# Fitting a helical minibinder to a WbuC-family cupin

A phenylalanine sits on a strand of the target, with a helix to one side and a charged loop just beyond. The target is a cupin fold metalloprotein of the WbuC family, from Nevskiaceae, and its partner is an 86-residue minibinder. All structures and binding outcomes here are computer predictions, not measurements.

Target sequence: MTLRTISYDLLTGLAAQADASPRKRTNFNFHEGAESLVQRLIIQMSRGTYIRPHRHHEMDKWEMTLALSGVIEIIIFEDDGAVRERFRLEPNSSVIALELLPQTWHSYIPLTEHASFFEVKEGPYDAARITQFAPWAPAEGEASVPAYQKWLATAQPGQRYAV

Starting binder: SEEAFELFLELAELDDEAVARRLEELSPEELAELVDAIFLFIEIQDGEPDKLKSDPELMRIYRRGFRIQRVFQDHGFQRKIAAAAQ

Computed backbone of the complex, before any changes:
């Protein structure tokens, strides 16, 4: 094998894998490991997955997101957890990809039963990144996640999660 | 699950060929739970990089996690999960 492809058959398999996951998402890595200088992967989401709002603290670390399937909503937050902006990515549409500026609080929501994106970011993982999880949003697995997700689904710019 | 994470730790002690053979023995449900456990473990460590860097055994297991994901992917085990899904 001299090349590795992203095909719709692969995405169908990842969707089934995500559906079977209690987390309702999975990944497919193209990089060999944590030491890779350019990390590139698929994130495959099923409806209901919760990605805790987060950011990368480093001032100069870039991250690219490219829609592969379905409709992805990215939500940008203010430092205090208020929604700043909601943005949609979809293949073969007006917006297909974006670059996240450093220190941007964000999360992703699938707006279709399945949605996937390709992510490219600078490595090595253990030297290039510090993931900062939002203190104003519940951790994965906490009892408040369903209520937070319900609020986030329709929250408008300027609104914060009360409680 | 706890069982899936324990299996991950066992696999972390095997070479890639032995991992592939062990994965062949798993049901689609067991495969799905295993890959989920590895992904979750990696995400947790990504949020605690200082802890990861200070513990060589944890770093070794972390790197094995990436290799096991790669074995899983290269052998197409995701297709077994998809075939069994409704």

That phenylalanine is target Phe28, and the binder meets the surface around it mainly with helices 3 and 5. Every mutation is in the binder. Each mutant is built from and compared with the current lead, which is initially the starting design.

## 1. p.Glu43Ala

Binder Glu43, on helix 3, forms salt bridges with target Arg23 and Arg25, although it also lies near the like charge of target Glu140. Predicted affinity after p.Glu43Ala is reduced. The mutant has no reliable docked position, suggesting that the salt bridges are worth more than any relief from repulsion.

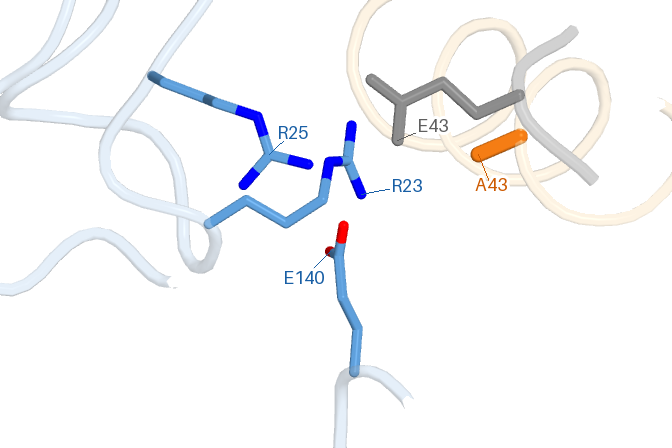
The p.Glu43Ala site, with the old side chain gray, the new one orange, and target Arg23, Arg25 and Glu140 blue. Each close-up shows one of several predicted models, with close polar atoms joined by dashes; the description keeps to bonds found in a majority of the models.

## 2. p.Phe72Trp

Binder Phe72, on helix 5, rests against target Gln17. In this binder, p.Phe72Trp reduces modelled binding. Tryptophan still meets Gln17, and binder Arg70 gains a hydrogen bond to the backbone of target Phe30, but binder Phe39 and Leu40 lose their packing against target Thr26 and Arg23, respectively. The larger ring may unsettle helix 3.

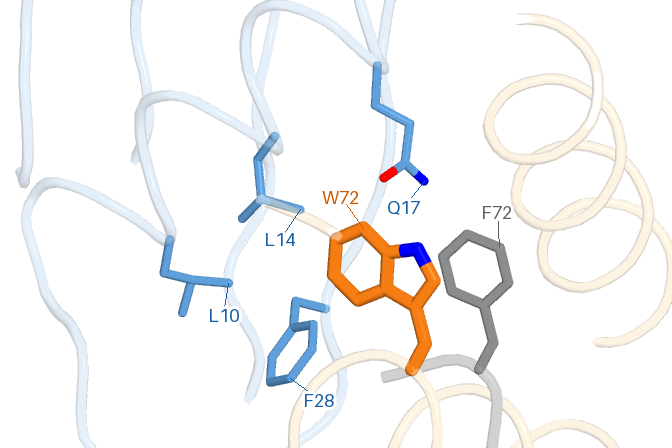
The p.Phe72Trp site with target Leu10, Leu14, Gln17 and Phe28.

## 3. p.Lys53Glu

Binder Lys53, on helix 4, has no lasting contact with the target. The prediction marks p.Lys53Glu as probably neutral. The glutamate and binder Pro49 both reach target Ala127, while binder Phe66 leaves target Ala34. These peripheral changes appear to count for little, and the mutation is not kept.

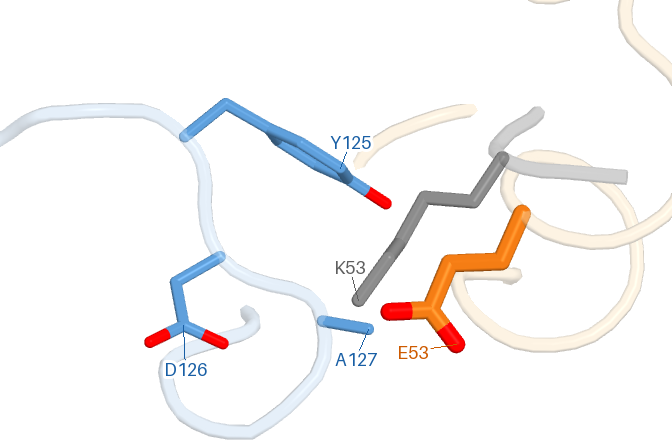
The p.Lys53Glu site with target Tyr125, Asp126 and Ala127.

## 4. p.Glu43Gln, p.Lys53Leu, p.Arg63Phe and p.Arg70Asp

Binder Lys53 is free of the target, while binder Glu43 pairs with target Arg23 and Arg25. On binder helix 5, Arg63 pairs with target Glu35 and Asp126, and Arg70 with target Glu32. Following these four mutations, the binder is expected to bind less tightly. No dependable complex emerges. Removing several salt bridges together is a plausible cause, but no single mutation can be blamed.

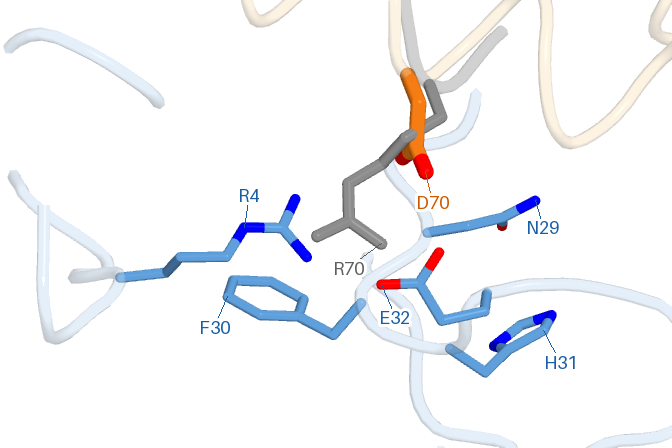
The p.Arg70Asp site, overlaid on the earlier pose, with target Arg4 and Asn29 through Glu32.

## 5. p.Ala32Phe

Binder Ala32, on helix 3, only grazes target Ala20. Computed affinity after p.Ala32Phe falls. The binder's placement becomes uncertain, perhaps because a rigid aromatic ring cannot fit so close to the target helix.

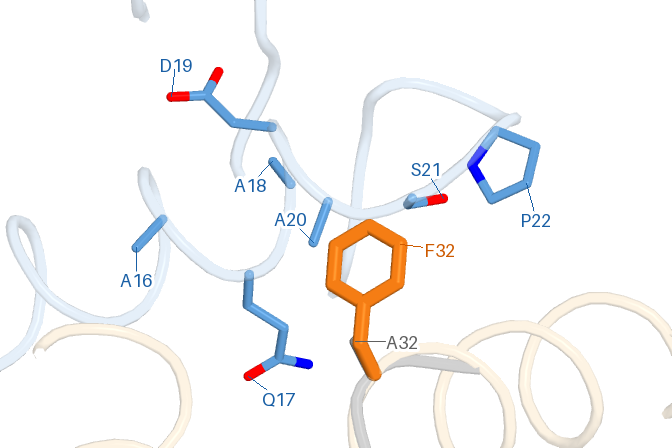
The p.Ala32Phe site, overlaid on the earlier pose, with target Ala16 through Pro22.

## 6. p.Ile42Ser

Binder Ile42, on helix 3, makes no consistent target contact. Here p.Ile42Ser leaves predicted binding about the same. Serine finds no partner either, and binder Leu40 slips off target Arg23. Position 42 seems to contribute little directly, and the starting design remains the current lead.

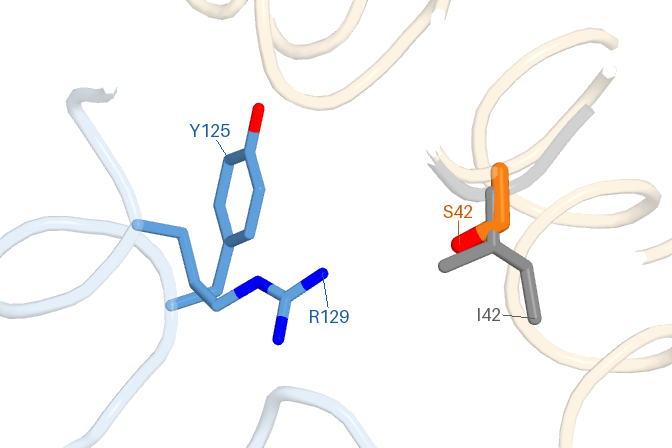
The p.Ile42Ser site with target Tyr125 and Arg129.

## 7. p.Ile42Leu, p.Met59Ala, p.Gln69Leu and p.Gln78Tyr

Binder Ile42 has no regular partner. On binder helix 5, Met59 brushes target Asp126, and Gln69 hydrogen-bonds to target Asn27 and Asn29. Binder Gln78, on helix 6, skims target Leu10, Gly13, Gln17 and Phe28. This combination is predicted to be a better binder, and it becomes the current lead.

Tyr78 now lies against target Leu10 and Phe28. Leu42 and Ala59 make no lasting contact, and Leu69 gives up the hydrogen bonds. An aromatic ring covering a hydrophobic patch is the likeliest explanation, although this mutant does not isolate it.

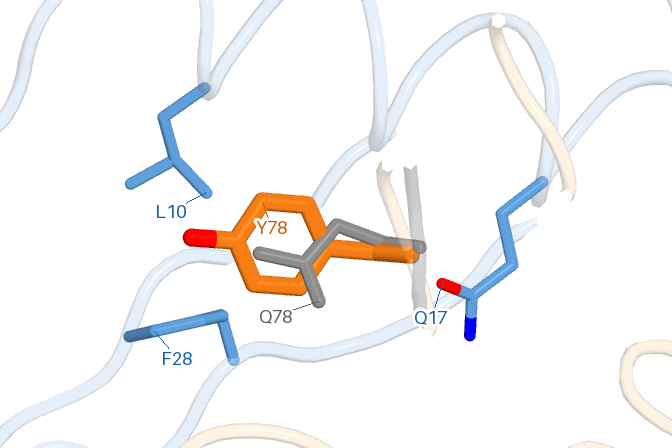
The p.Gln78Tyr site with target Leu10, Gln17 and Phe28.

## 8. p.Ala82Asn

Binder Ala82, on helix 6, lightly contacts target Gly13 and Ala16. Following p.Ala82Asn, the binder is predicted to bind far less tightly. It finds no convincing placement. Small residues let helices approach closely, so a larger, polar amide probably obstructs that approach.

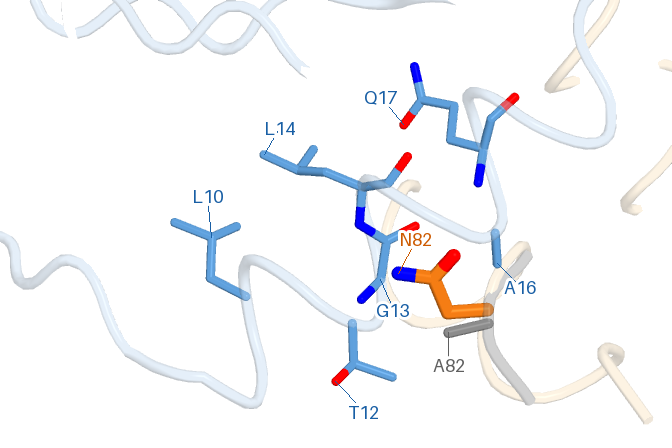
The p.Ala82Asn site, overlaid on the earlier pose, with target Thr12, Gly13, Ala16 and their neighbours.

## 9. p.Leu69Gln

Binder Leu69 only just reaches target Asn29, and this mutation restores the original glutamine. Predicted affinity after p.Leu69Gln improves, making this mutant the current lead.

Gln69 hydrogen-bonds to Asn29 again, and the binder shifts. Its Ala32 backbone and Val35 side chain engage target Gln17, while its Phe39 replaces Asp36 and Leu40 against target Arg23. A polar group apparently suits this spot, and mutant 7 probably advanced despite its Leu69: a favourable combination can conceal a costly member.

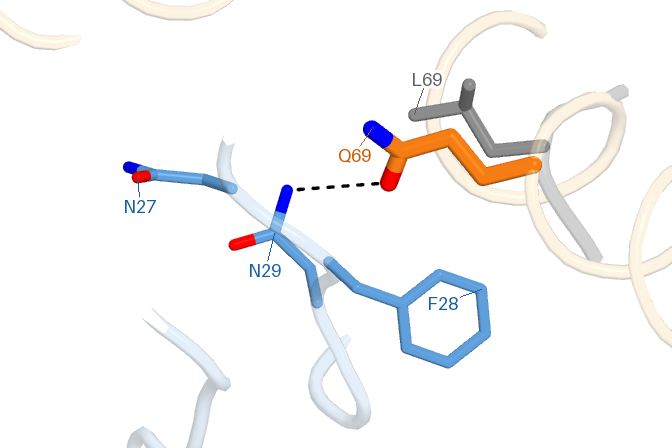
The p.Leu69Gln site, with the old binder overlaid on the new pose, beside target Asn27, Phe28 and Asn29.

## 10. p.Asp46Glu, p.Tyr62Lys, p.Asp74Phe and p.Tyr78Leu

Binder Asp46 grazes target Ala34 and Ala127, and binder Asp74 grazes target Met1. Binder Tyr62 rests on target Gly33 and hydrogen-bonds to the backbone of target Ala34, while binder Tyr78 covers target Leu10, Gly13, Leu14 and Phe28. Together, these mutations sharply reduce modelled binding. No well-defined complex remains. Losing both tyrosines is a reasonable suspect, though the four effects cannot be separated.

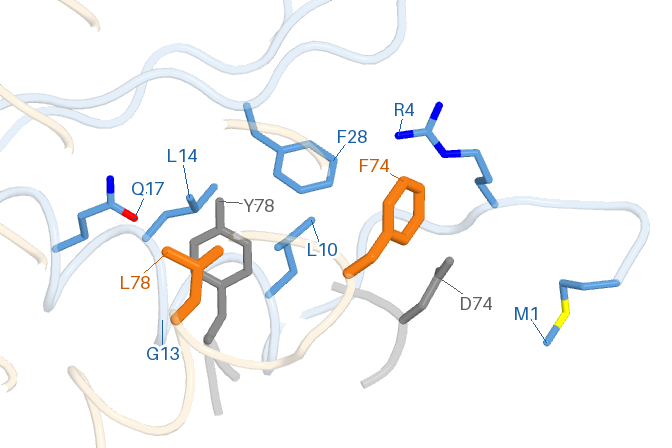
The p.Tyr78Leu and p.Asp74Phe sites with target Met1, Arg4, Leu10, Leu14 and Phe28.

## 11. p.Leu40Ile, p.Pro49Ser, p.Tyr78Glu and p.Arg79Ser

In the binder, Leu40 brushes target Arg23, Pro49 leans on target Asp126, Tyr78 covers the hydrophobic patch, and Arg79 forms a salt bridge with target Asp9. The prediction marks this mutant as a much worse binder. Its docking is unresolved. Placing a carboxylate on nonpolar surface is probably costly, as is removing the neighbouring salt bridge, but neither is tested alone.

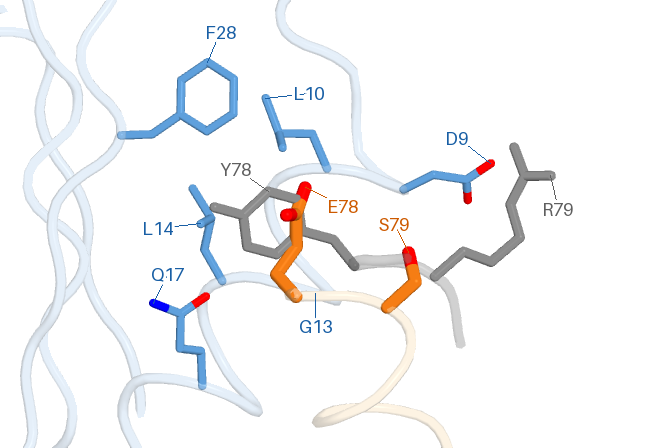
The p.Tyr78Glu and p.Arg79Ser sites with target Asp9, Leu10, Leu14 and Phe28.

## 12. p.Arg70Phe

Binder Arg70, on helix 5, pairs with target Glu32 but also presses against the like-charged target Arg4. Following p.Arg70Phe, the binder is expected to bind more tightly, and it becomes the current lead.

Phe70 nestles against target Arg4, Phe28, Phe30 and Glu32. Binder Gln69 now touches target Phe28 and moves its hydrogen bond to the backbone of target Asn29. Aromatic packing and relief from repulsion seem to outweigh the lost salt bridge.

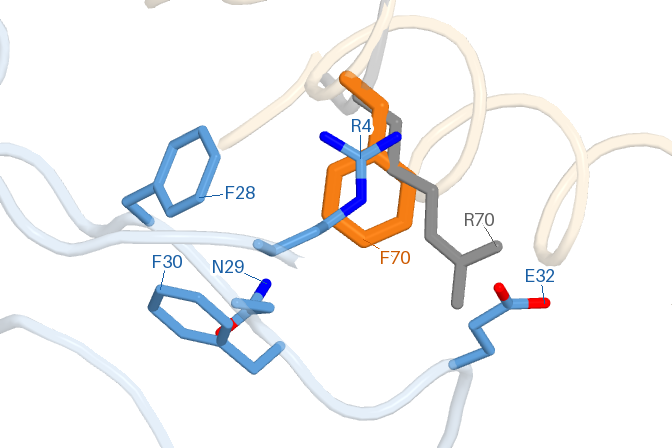
The p.Arg70Phe site with target Arg4, Phe28, Asn29, Phe30 and Glu32.

## 13. p.Ala32Lys

Binder Ala32 now hydrogen-bonds through its backbone to target Gln17. Computed affinity after p.Ala32Lys drops steeply. The mutant cannot be placed with confidence. Lysine has the same backbone, so its side chain is the likely problem: like phenylalanine it may be too large, and it also brings a charge.

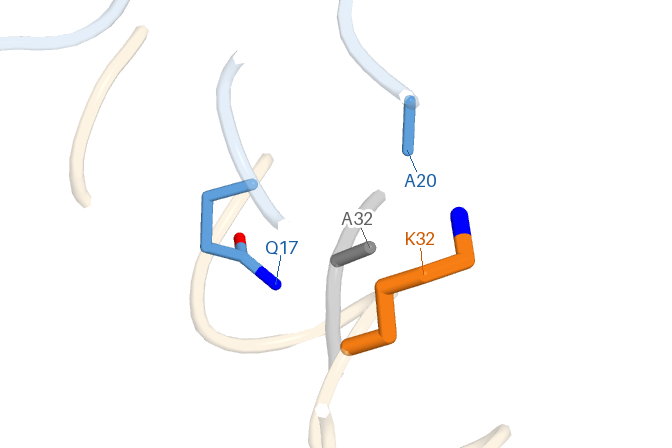
The p.Ala32Lys site with target Gln17 and Ala20.

## 14. p.Val35Ile

Binder Val35, on helix 3, sits against target Gln17. In this binder, p.Val35Ile weakens predicted binding. Isoleucine keeps that contact, but binder Phe39 loses its packing with target Arg23 and Arg25. One extra carbon may be enough to lift the next helical turn away.

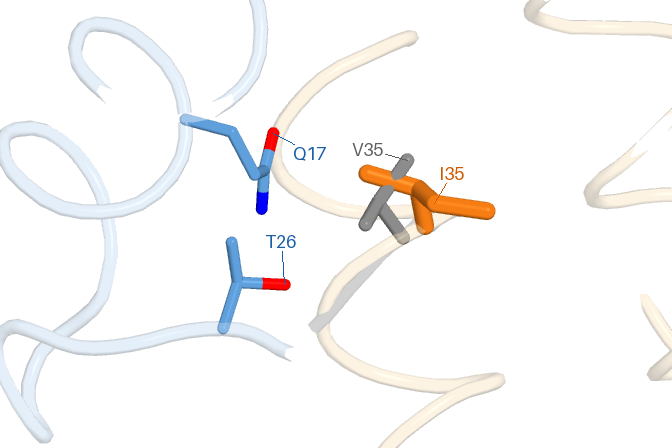
The p.Val35Ile site with target Gln17 and Thr26.

## 15. p.Lys53Tyr, p.Phe66Tyr, p.Phe70Tyr and p.Ala85Val

Binder Lys53 has no regular partner, and binder Ala85 skims target Ala16. Binder Phe66 lies along target Asn29, His31, Glu32 and Gly33, and binder Phe70 against target Arg4, Phe28, Phe30 and Glu32. This combination is computed to be a worse binder.

Tyr53, Tyr66 and Val85 behave much like their predecessors. Tyr70 trades packing with target Phe30 and Glu32 for hydrogen bonds to the backbone of target Asn29 and Phe30, and binder Phe39 leaves target Arg23. The new bonds may not repay the cost of stripping water from a hydroxyl, though the other mutations could contribute.

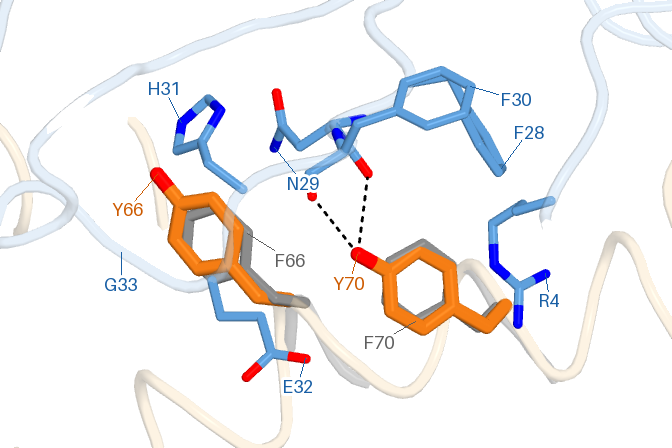
The p.Phe70Tyr and p.Phe66Tyr sites with target Arg4 and Phe28 through Gly33.

## 16. p.Gly47Val

Binder Gly47, on helix 3, makes glancing contact with target Ile130. Following p.Gly47Val, the binder is predicted to bind about as tightly as the current lead. Valine finds no lasting partner, suggesting that the position lies outside the working interface. Glycine stays.

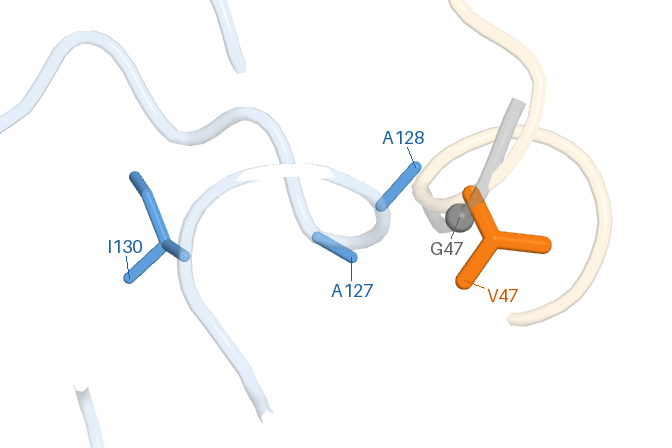
The p.Gly47Val site with target Ala127, Ala128 and Ile130.

## 17. p.Ala32Val

Binder Ala32 holds target Gln17 through its backbone hydrogen bond. Predicted affinity after p.Ala32Val improves, and the mutation is kept.

Valine preserves the bond and adds packing against target Gln17 and Ala20. Binder Asp36 gains a hydrogen bond to Gln17 and settles against target Ser21, although binder Phe39 leaves target Arg25 and Thr26. The space seems slightly larger than alanine can fill, yet unsuited to phenylalanine or lysine.

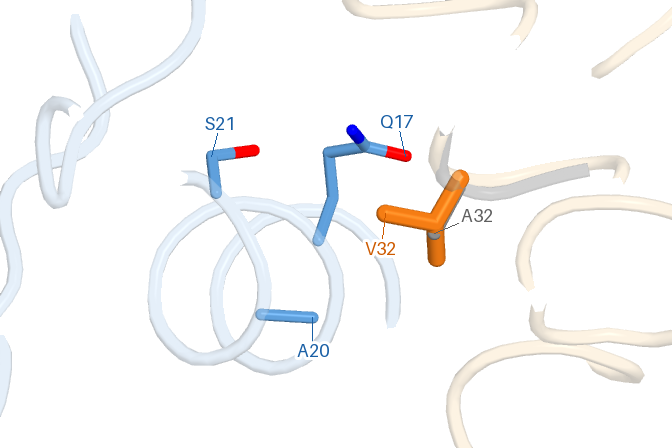
The p.Ala32Val site with target Gln17, Ala20 and Ser21.

## What this target wants from a binder

Mutant 17 is the best design overall, with a confidently modelled interface and far better predicted binding than the start. It carries p.Ala32Val, p.Ile42Leu, p.Met59Ala, p.Arg70Phe and p.Gln78Tyr.

Final binder: SEEAFELFLELAELDDEAVARRLEELSPEELVELVDAIFLFLEIQDGEPDKLKSDPELARIYRRGFRIQFVFQDHGFYRKIAAAAQ

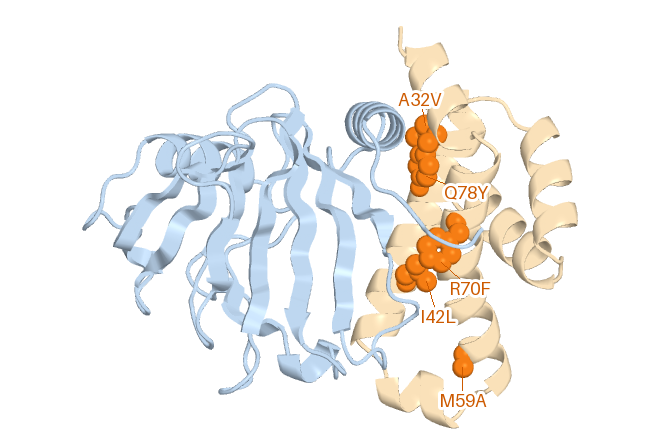
The whole final complex, with the target pale blue, the binder pale orange, and side chains that differ from the start as orange spheres.

The predictions favour aromatic rings around target Phe28. Binder Phe70 reaches from there to target Phe30, and binder Tyr78 to target Leu10 and Leu14, although only Phe70 is supported by a single mutation. Binder Tyr62 and Phe66 continue the aromatic surface along the adjoining target loop.

They also favour polar side chains with well-placed partners: glutamate at binder position 43 for target Arg23, and glutamine at 69 for target Asn29. Against the target helix, compact nonpolar residues fare best, with valine at binder positions 32 and 35 and alanine at 82. Binder positions 42, 47 and 53 tolerate the single mutations tried.

The changes to avoid, by these predictions, are a long or bulky side chain at binder position 32, extra bulk at 35, 72 or 82, and combinations that remove several established aromatic contacts or salt bridges at once.